Q: The target is WD repeat-containing protein 90-like isoform X2 from Hemicordylus capensis, possibly just one domain of it: MASFLEWCLFQRGLHGQLYEFTASDEMPRTVAFHPSQQIFACGFDTGVVRTISLAASKLLEEHKQHHDSITGLIFSPDGNFMYSCCARGTLALYNCAVQKSHIVRVLANVVVQDADHGPDALSISADGHLLAFVGPSEYIVTLMDARSLDEAI

The starting design is a 91-residue minibinder: REKRRRPQGQLLGEAREKARAKAEDGLNVEVLSVEFVRTSEDDDEYYYEFEVYIDLNGRPRVADVEVVFDKEDTDEVNAWLIDFFPNEPVR

Computed backbone of the complex, before any changes:
Amino acid sequence: MASFLEWCLFQRGLHGQLYEFTASDEMPRTVAFHPSQQIFACGFDTGVVRTISLAASKLLEEHKQHHDSITGLIFSPDGNFMYSCCARGTLALYNCAVQKSHIVRVLANVVVQDADHGPDALSISADGHLLAFVGPSEYIVTLMDARSLDEAI
Amino acid sequence: REKRRRPQGQLLGEAREKARAKAEDGLNVEVLSVEFVRTSEDDDEYYYEFEVYIDLNGRPRVADVEVVFDKEDTDEVNAWLIDFFPNEPVR
Repeated sequence: MASFLEWCLFQRGLHGQLYEFTASDEMPRTVAFHPSQQIFACGFDTGVVRTISLAASKLLEEHKQHHDSITGLIFSPDGNFMYSCCARGTLALYNCAVQKSHIVRVLANVVVQDADHGPDALSISADGHLLAFVGPSEYIVTLMDARSLDEAI
Repeated sequence: REKRRRPQGQLLGEAREKARAKAEDGLNVEVLSVEFVRTSEDDDEYYYEFEVYIDLNGRPRVADVEVVFDKEDTDEVNAWLIDFFPNEPVR
């Protein structure tokens, strides 16, 4: 089944659903699955992050927080939080445990990852308590409390 | 559509409303007030910076928002949170 949105065409293809973003002229850079729900997030070269319901084939939320290409996008293991960063080094935390997901914290200039690398700038521990990334300088690895984004101990 | 070049001085009101909307929608909060901080420009864009005061679960907090207009088409406007620290009270 195909449907049209202002920014996306999605339809069923030969081996699954297709989500085509040519109408918005935004190139997807990365995707991340929610760990337990039929939801995925997509990060774009414009810095936009969108969450999409697979079950309903519709847009859930659109976050226009970053103004450079997404370099990292992940969910916490329990699915209650999402993390995104961009090539300018900005890191955002989202509360996804509510009906309208929204930004909880923004840290400027903390992640070092340019757009020429793959979008793998962020990693989270298996228990969801520590977020890891390179930055704020290229010689530093930061381990940060993932839930508050306070400075790591 | 026809591109519109407006002088920097005409954009403050629209910039303020964009900053309010960005904080309200992006943070899912009630905005208490929007305080203009500064405006600047480079070769291509006009920049406006605001401190947006918000009600975060009964606690006043501040979010810094930047609003940017394209000089050749001032109807092209975007806003971003510069930073936001939910645990820092308003001074």

How does it sit on the target?

A: The structures here are modeled, so every effect on binding is a prediction rather than a measurement. In the binder's first helix, Lys22 and Gly26 hydrogen-bond to the backbone of target Lys64 and Ile103, respectively. Asp25 forms a salt bridge with target Lys100, Leu27 rests on target Ile103, and Asn28, just beyond the helix, meets target His102.

On the binder's fourth strand, Trp80 covers target Gln65 and His67, while Leu81 and Phe84 reach the target strand running through Ile103, Val104 and Val106. In the following loop, Phe85 and Pro86 lean on target Arg105.

Q: With that as the template, would N28D, D83P and F84I together hurt how this binder sticks?

A: Yes, they're predicted to hurt badly. No reliable pose emerges. Asp83 only grazes target Val106, but proline could distort the binder strand beside Phe84's backbone bond to that residue. The other mutations add charge near target His102 and remove a ring from target Val104, so blame can't be assigned.

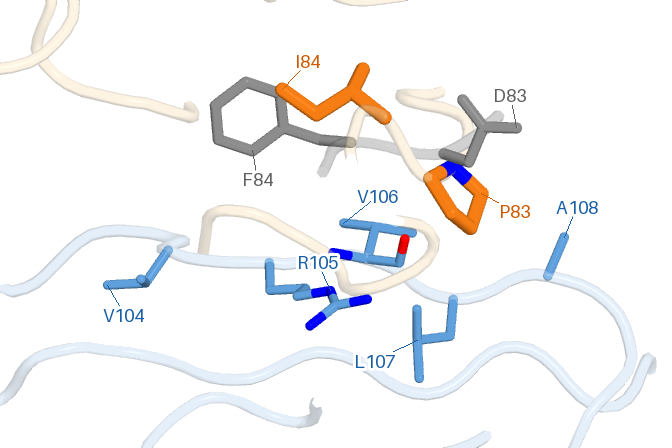
D83P and F84I overlaid on the template's pose, with old side chains gray, new ones orange and target Val104 through Ala108 blue. Only one of the repeated predictions is pictured each time, with dashes for its possible hydrogen bonds; some don't hold up in repeat predictions, and the text doesn't count them.

Q: Does combining K22R, G26L and L27Y weaken the interaction?

A: Yes, the predicted interaction weakens sharply, with no convincing placement. All three mutations sit in the first helix. Gly26 bonds backbone to backbone with target Ile103, so leucine might crowd that approach, though this candidate doesn't isolate it.

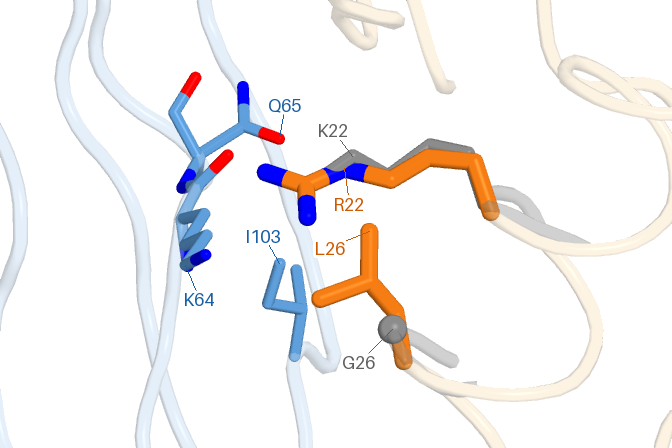
K22R and G26L overlaid on the template's pose beside target Lys64, Gln65 and Ile103.

Q: Verdict on F85I?

A: Strongly beneficial in the prediction, and it becomes the template. Phenylalanine in this loop touches target Arg105 and Leu107; isoleucine keeps only Leu107. However, binder Glu88 gains a backbone hydrogen bond with target Arg105, and binder Val90 reaches target Phe81 and Val104. The smaller side chain may let the binder's tail settle closer.

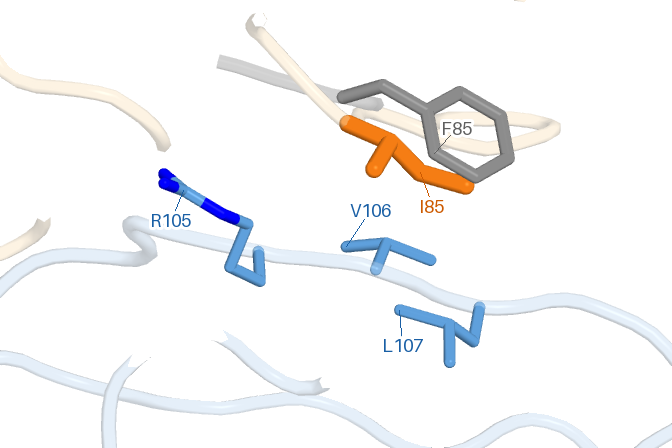
F85I with target Arg105, Val106 and Leu107.

Q: For N28S, is binding tighter, looser or the same?

A: Much looser, as modeled. Asn28 lies against target His102, and with serine the binder has no dependable pose. The shorter side chain may lose that contact or fail to support the loop.

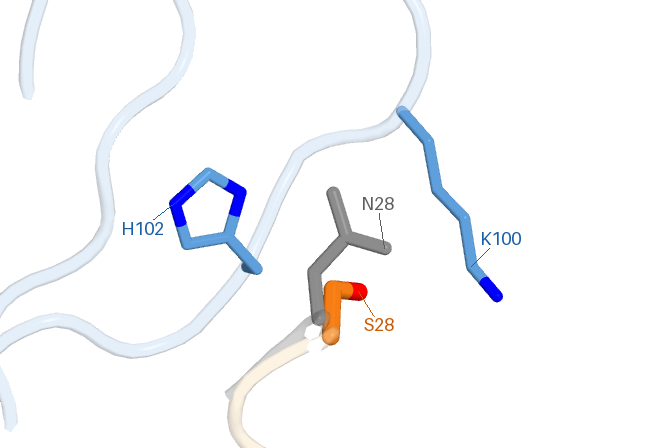
N28S with target Lys100 and His102.

Q: What do L27F, E66L and F84Y do to binding?

A: They're expected to weaken it greatly, leaving the pose uncertain. Binder positions 27 and 84 grow bulkier where they meet target Ile103 and Val104, while Glu66, on the binder's third strand, has no consistent target contact to lose. The contacts don't identify a culprit.

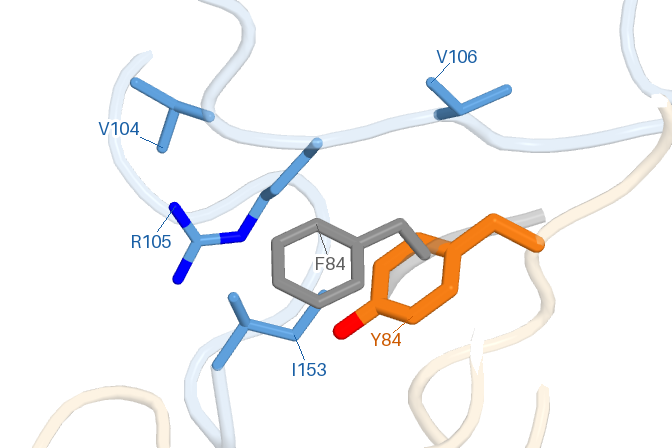
F84Y with target Val104, Arg105, Val106 and Ile153.

Q: Is F84V affinity-enhancing, affinity-reducing or neutral?

A: Predicted to be severely affinity-reducing, with no trustworthy pose. Phe84 covers target Val104 and pairs its backbone with target Val106. Valine suits strands and is hydrophobic, but probably lacks the ring's reach.

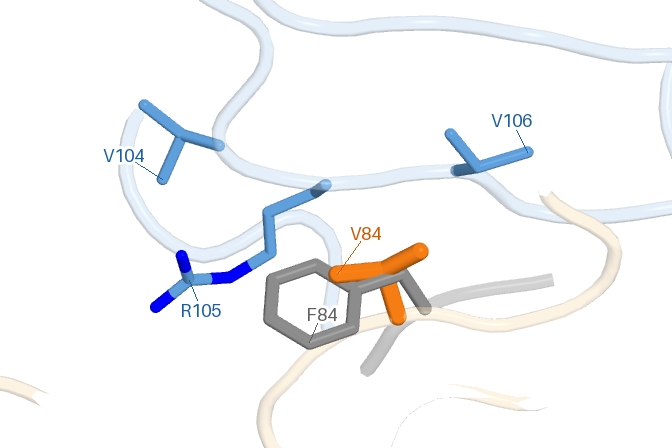
F84V with target Val104, Arg105 and Val106.

Q: Would L81S hurt the binder's grip?

A: Yes, it should hurt a great deal. Leu81 nestles among target Gln65, Ile103 and Val106, with a backbone hydrogen bond to Gln65. Small, polar serine likely leaves that partly greasy space unfilled, and the candidate finds no clear seat.

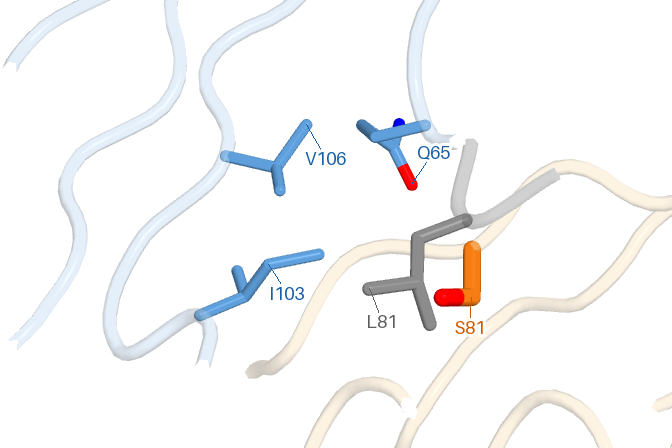
L81S overlaid on the template's pose among target Gln65, Ile103 and Val106.

Q: Does K22R alone weaken the interaction?

A: No, the modeled interaction tightens, and the mutation joins F85I in the template. Lysine's hydrogen bond to the backbone of target Lys64 gives way to arginine lying against that residue, perhaps helped by its broad, flat end. This suggests the earlier helix trio's trouble involves G26L or L27Y.

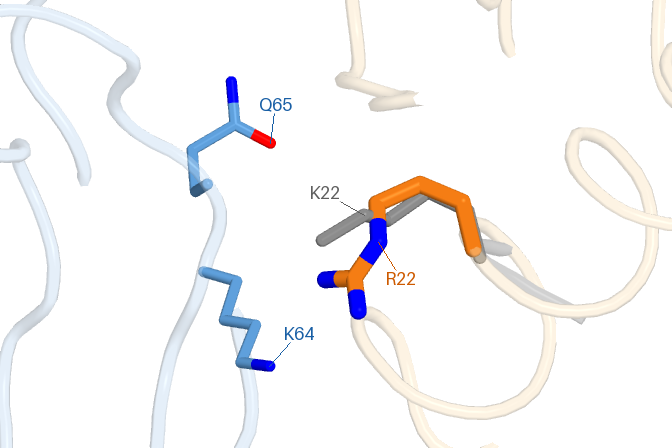
K22R with target Lys64 and Gln65.

Q: Verdict on R22A, L27R and L81Y together?

A: Highly detrimental, by prediction, and no pose is credible. Alanine shortens the side chain touching target Lys64, arginine brings charge to hydrophobic target Ile103, and tyrosine may overfill leucine's space by target Gln65 and Val106. Any of them could contribute.

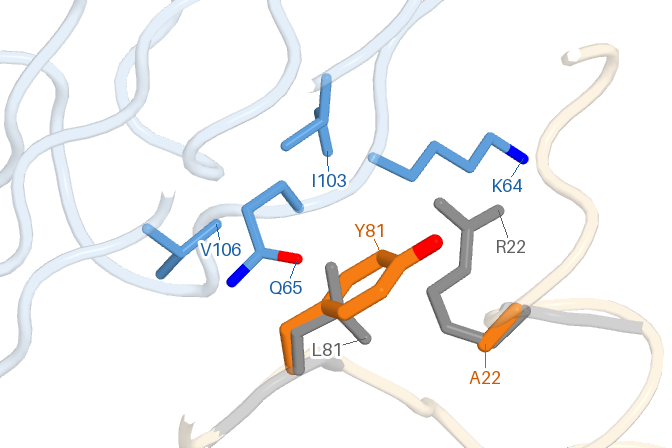
L81Y and R22A overlaid on the template's pose near target Lys64, Gln65, Ile103 and Val106.

Q: Tighter, looser or the same with I85N?

A: About the same in the model, so the template keeps Ile85. The loop residue trades target Leu107 for Arg105. Binder Asp25 and Glu88 lose backbone hydrogen bonds with target Lys100 and Arg105, respectively, and binder Phe84 loses the packing it has against target Val106 in this template. Polar asparagine may suit the arginine well enough to compensate.

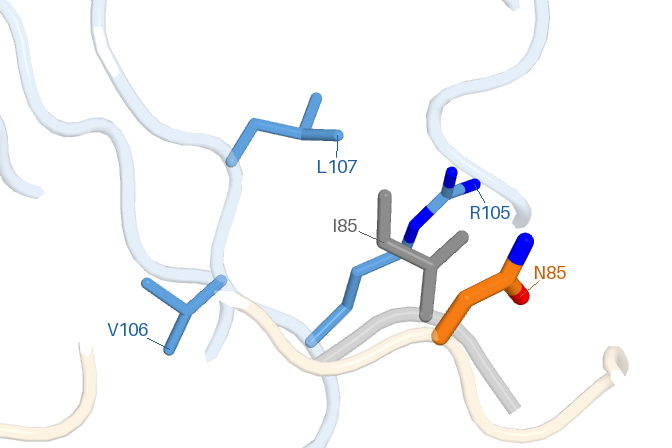
I85N with target Arg105, Val106 and Leu107.

Q: What does F84Q do to binding?

A: It weakens predicted binding drastically, with no well-defined complex. The template's ring lies across target Val104 and Val106, and flexible, polar glutamine is probably a poor partner for those nonpolar side chains.

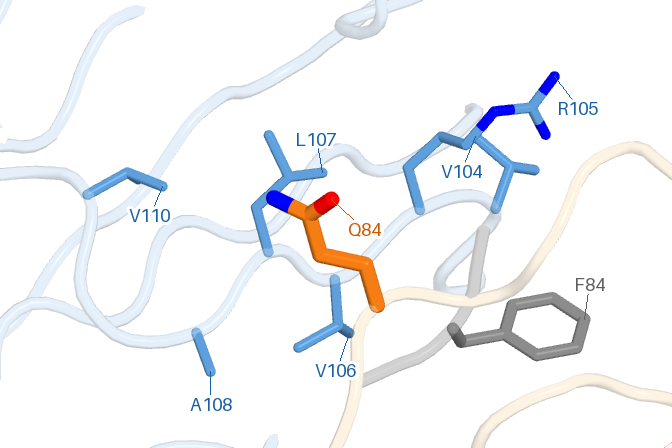
F84Q overlaid on the template's pose with target Val104 through Ala108 and Val110.

Q: How would you classify V90E for affinity?

A: Neutral, as computed, and the template stays. Val90, in the binder's tail, touches target Phe81, Leu93, Val104, Arg105 and Arg147. Glutamate holds no lasting contact, and binder Glu88 loses its backbone bond with target Arg105. The contacts don't explain why this costs so little, but it cautions against crediting the tail for the F85I gain.

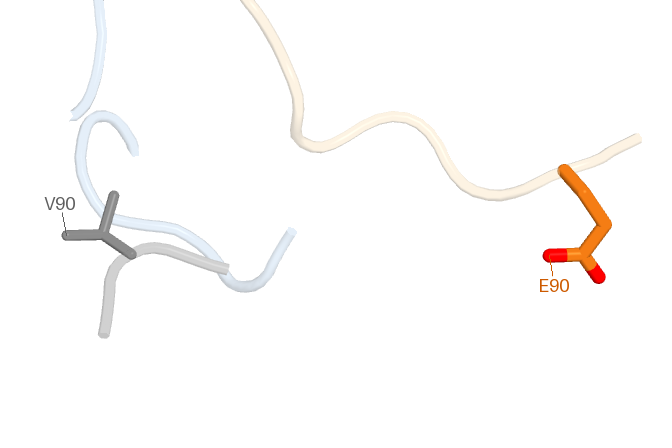
V90E with the old binder overlaid on the new pose and no target residue near enough to draw.

Q: Would R22K, W80F and I85N together hurt binding?

A: No, they're predicted to help, and this candidate becomes the template. Lys22 regains its hydrogen bond to the backbone of target Lys64, and Asn85 meets target Arg105 in place of Leu107. Phe80 keeps tryptophan's contacts with target Gln65 and His67 and adds His66. Target His67 also gains a hydrogen bond from binder Glu45 and packing from binder Val68.

In exchange, binder Asp25 loses its backbone bond with target Lys100, and binder Leu81 and Phe84 stop packing against target Val106. A smaller ring at 80 may let the binder's sheet approach the histidines, but W80F never appears alone, so the credit belongs to the combination.

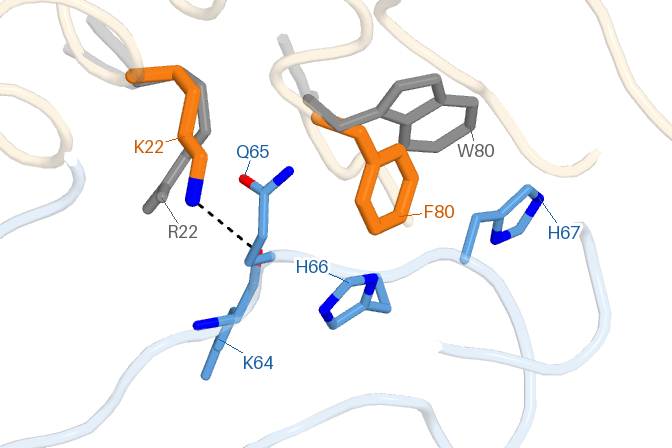
W80F and R22K with target Lys64, Gln65, His66 and His67.

Q: Does F84Y by itself weaken the interaction?

A: No, the predicted interaction is essentially unaffected, and the template keeps Phe84. Tyrosine preserves the contact with target Val104 and the backbone pairing with Val106, adding a backbone hydrogen bond with target Arg105. Set beside valine and glutamine, it suggests the aromatic ring is what matters.

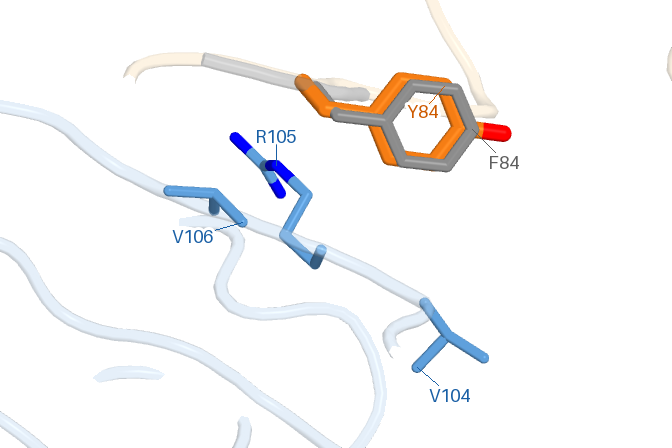
F84Y with target Val104, Arg105 and Val106.

Q: Verdict on D25N, F80R and N85Y?

A: Predicted to be very detrimental, with no reliable docking. Asp25 only brushes target Lys100 in this template. Arginine replaces the ring against target Gln65, His66 and His67 with a flexible, charged chain, and tyrosine adds bulk beside target Arg105. Losing the ring is a plausible cause, but the effects can't be separated.

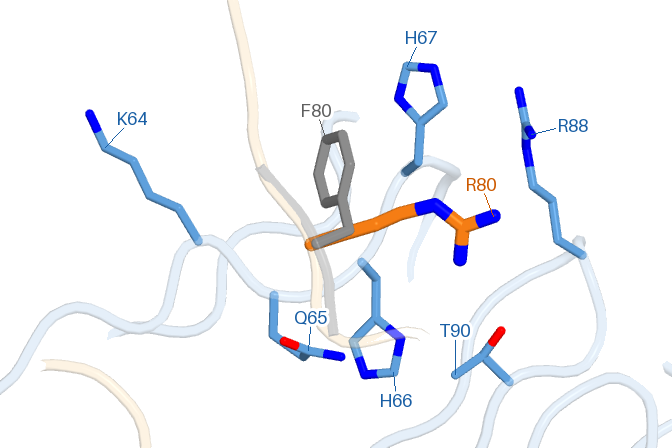
F80R overlaid on the template's pose with target Lys64 through His67, Arg88 and Thr90.

Q: Which design comes out best overall?

A: The candidate made with R22K, W80F and I85N: REKRRRPQGQLLGEAREKARAKAEDGLNVEVLSVEFVRTSEDDDEYYYEFEVYIDLNGRPRVADVEVVFDKEDTDEVNAFLIDFNPNEPVR

Because position 22 returns to lysine, it differs from the start only by W80F and F85N. Its predicted binding is far better than the start's, and its interface is modeled with confidence.

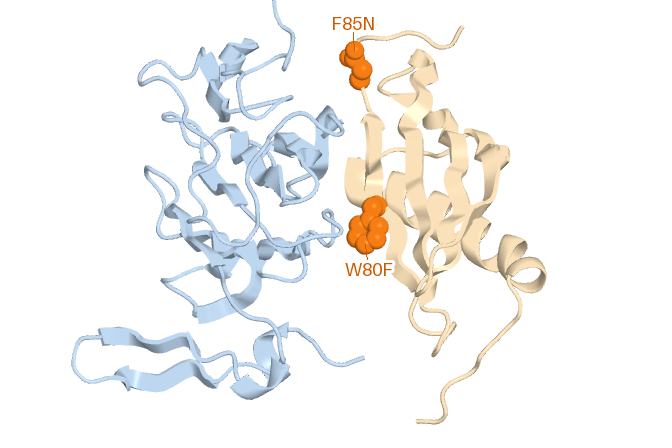
The final complex, with the target pale blue, the binder pale orange and side chains that differ from the start as orange spheres.

Q: What does this target want from a binder?

A: The predictions favor backbone hydrogen bonds from binder Gly26 and Phe84 to target Ile103 and Val106, surrounded by well-fitted side chains. The clearest preferences are an aromatic ring at binder position 84 over target Val104, hydrophobic leucine at 81 against target Ile103, and asparagine over serine at 28 beside target His102. Binder Phe80, with Glu45 and Val68 around target His67, is favored too, though only on evidence from combined mutations.

Elsewhere on the binder, lysine or arginine serves at 22, isoleucine or asparagine appears preferable to phenylalanine at 85, and 90 tolerates a charge. The predictions argue against small or polar replacements for Leu81 and the ring at 84. More tentatively, they discourage bulk or charge at 26 and 27, proline at 83 and arginine at 80.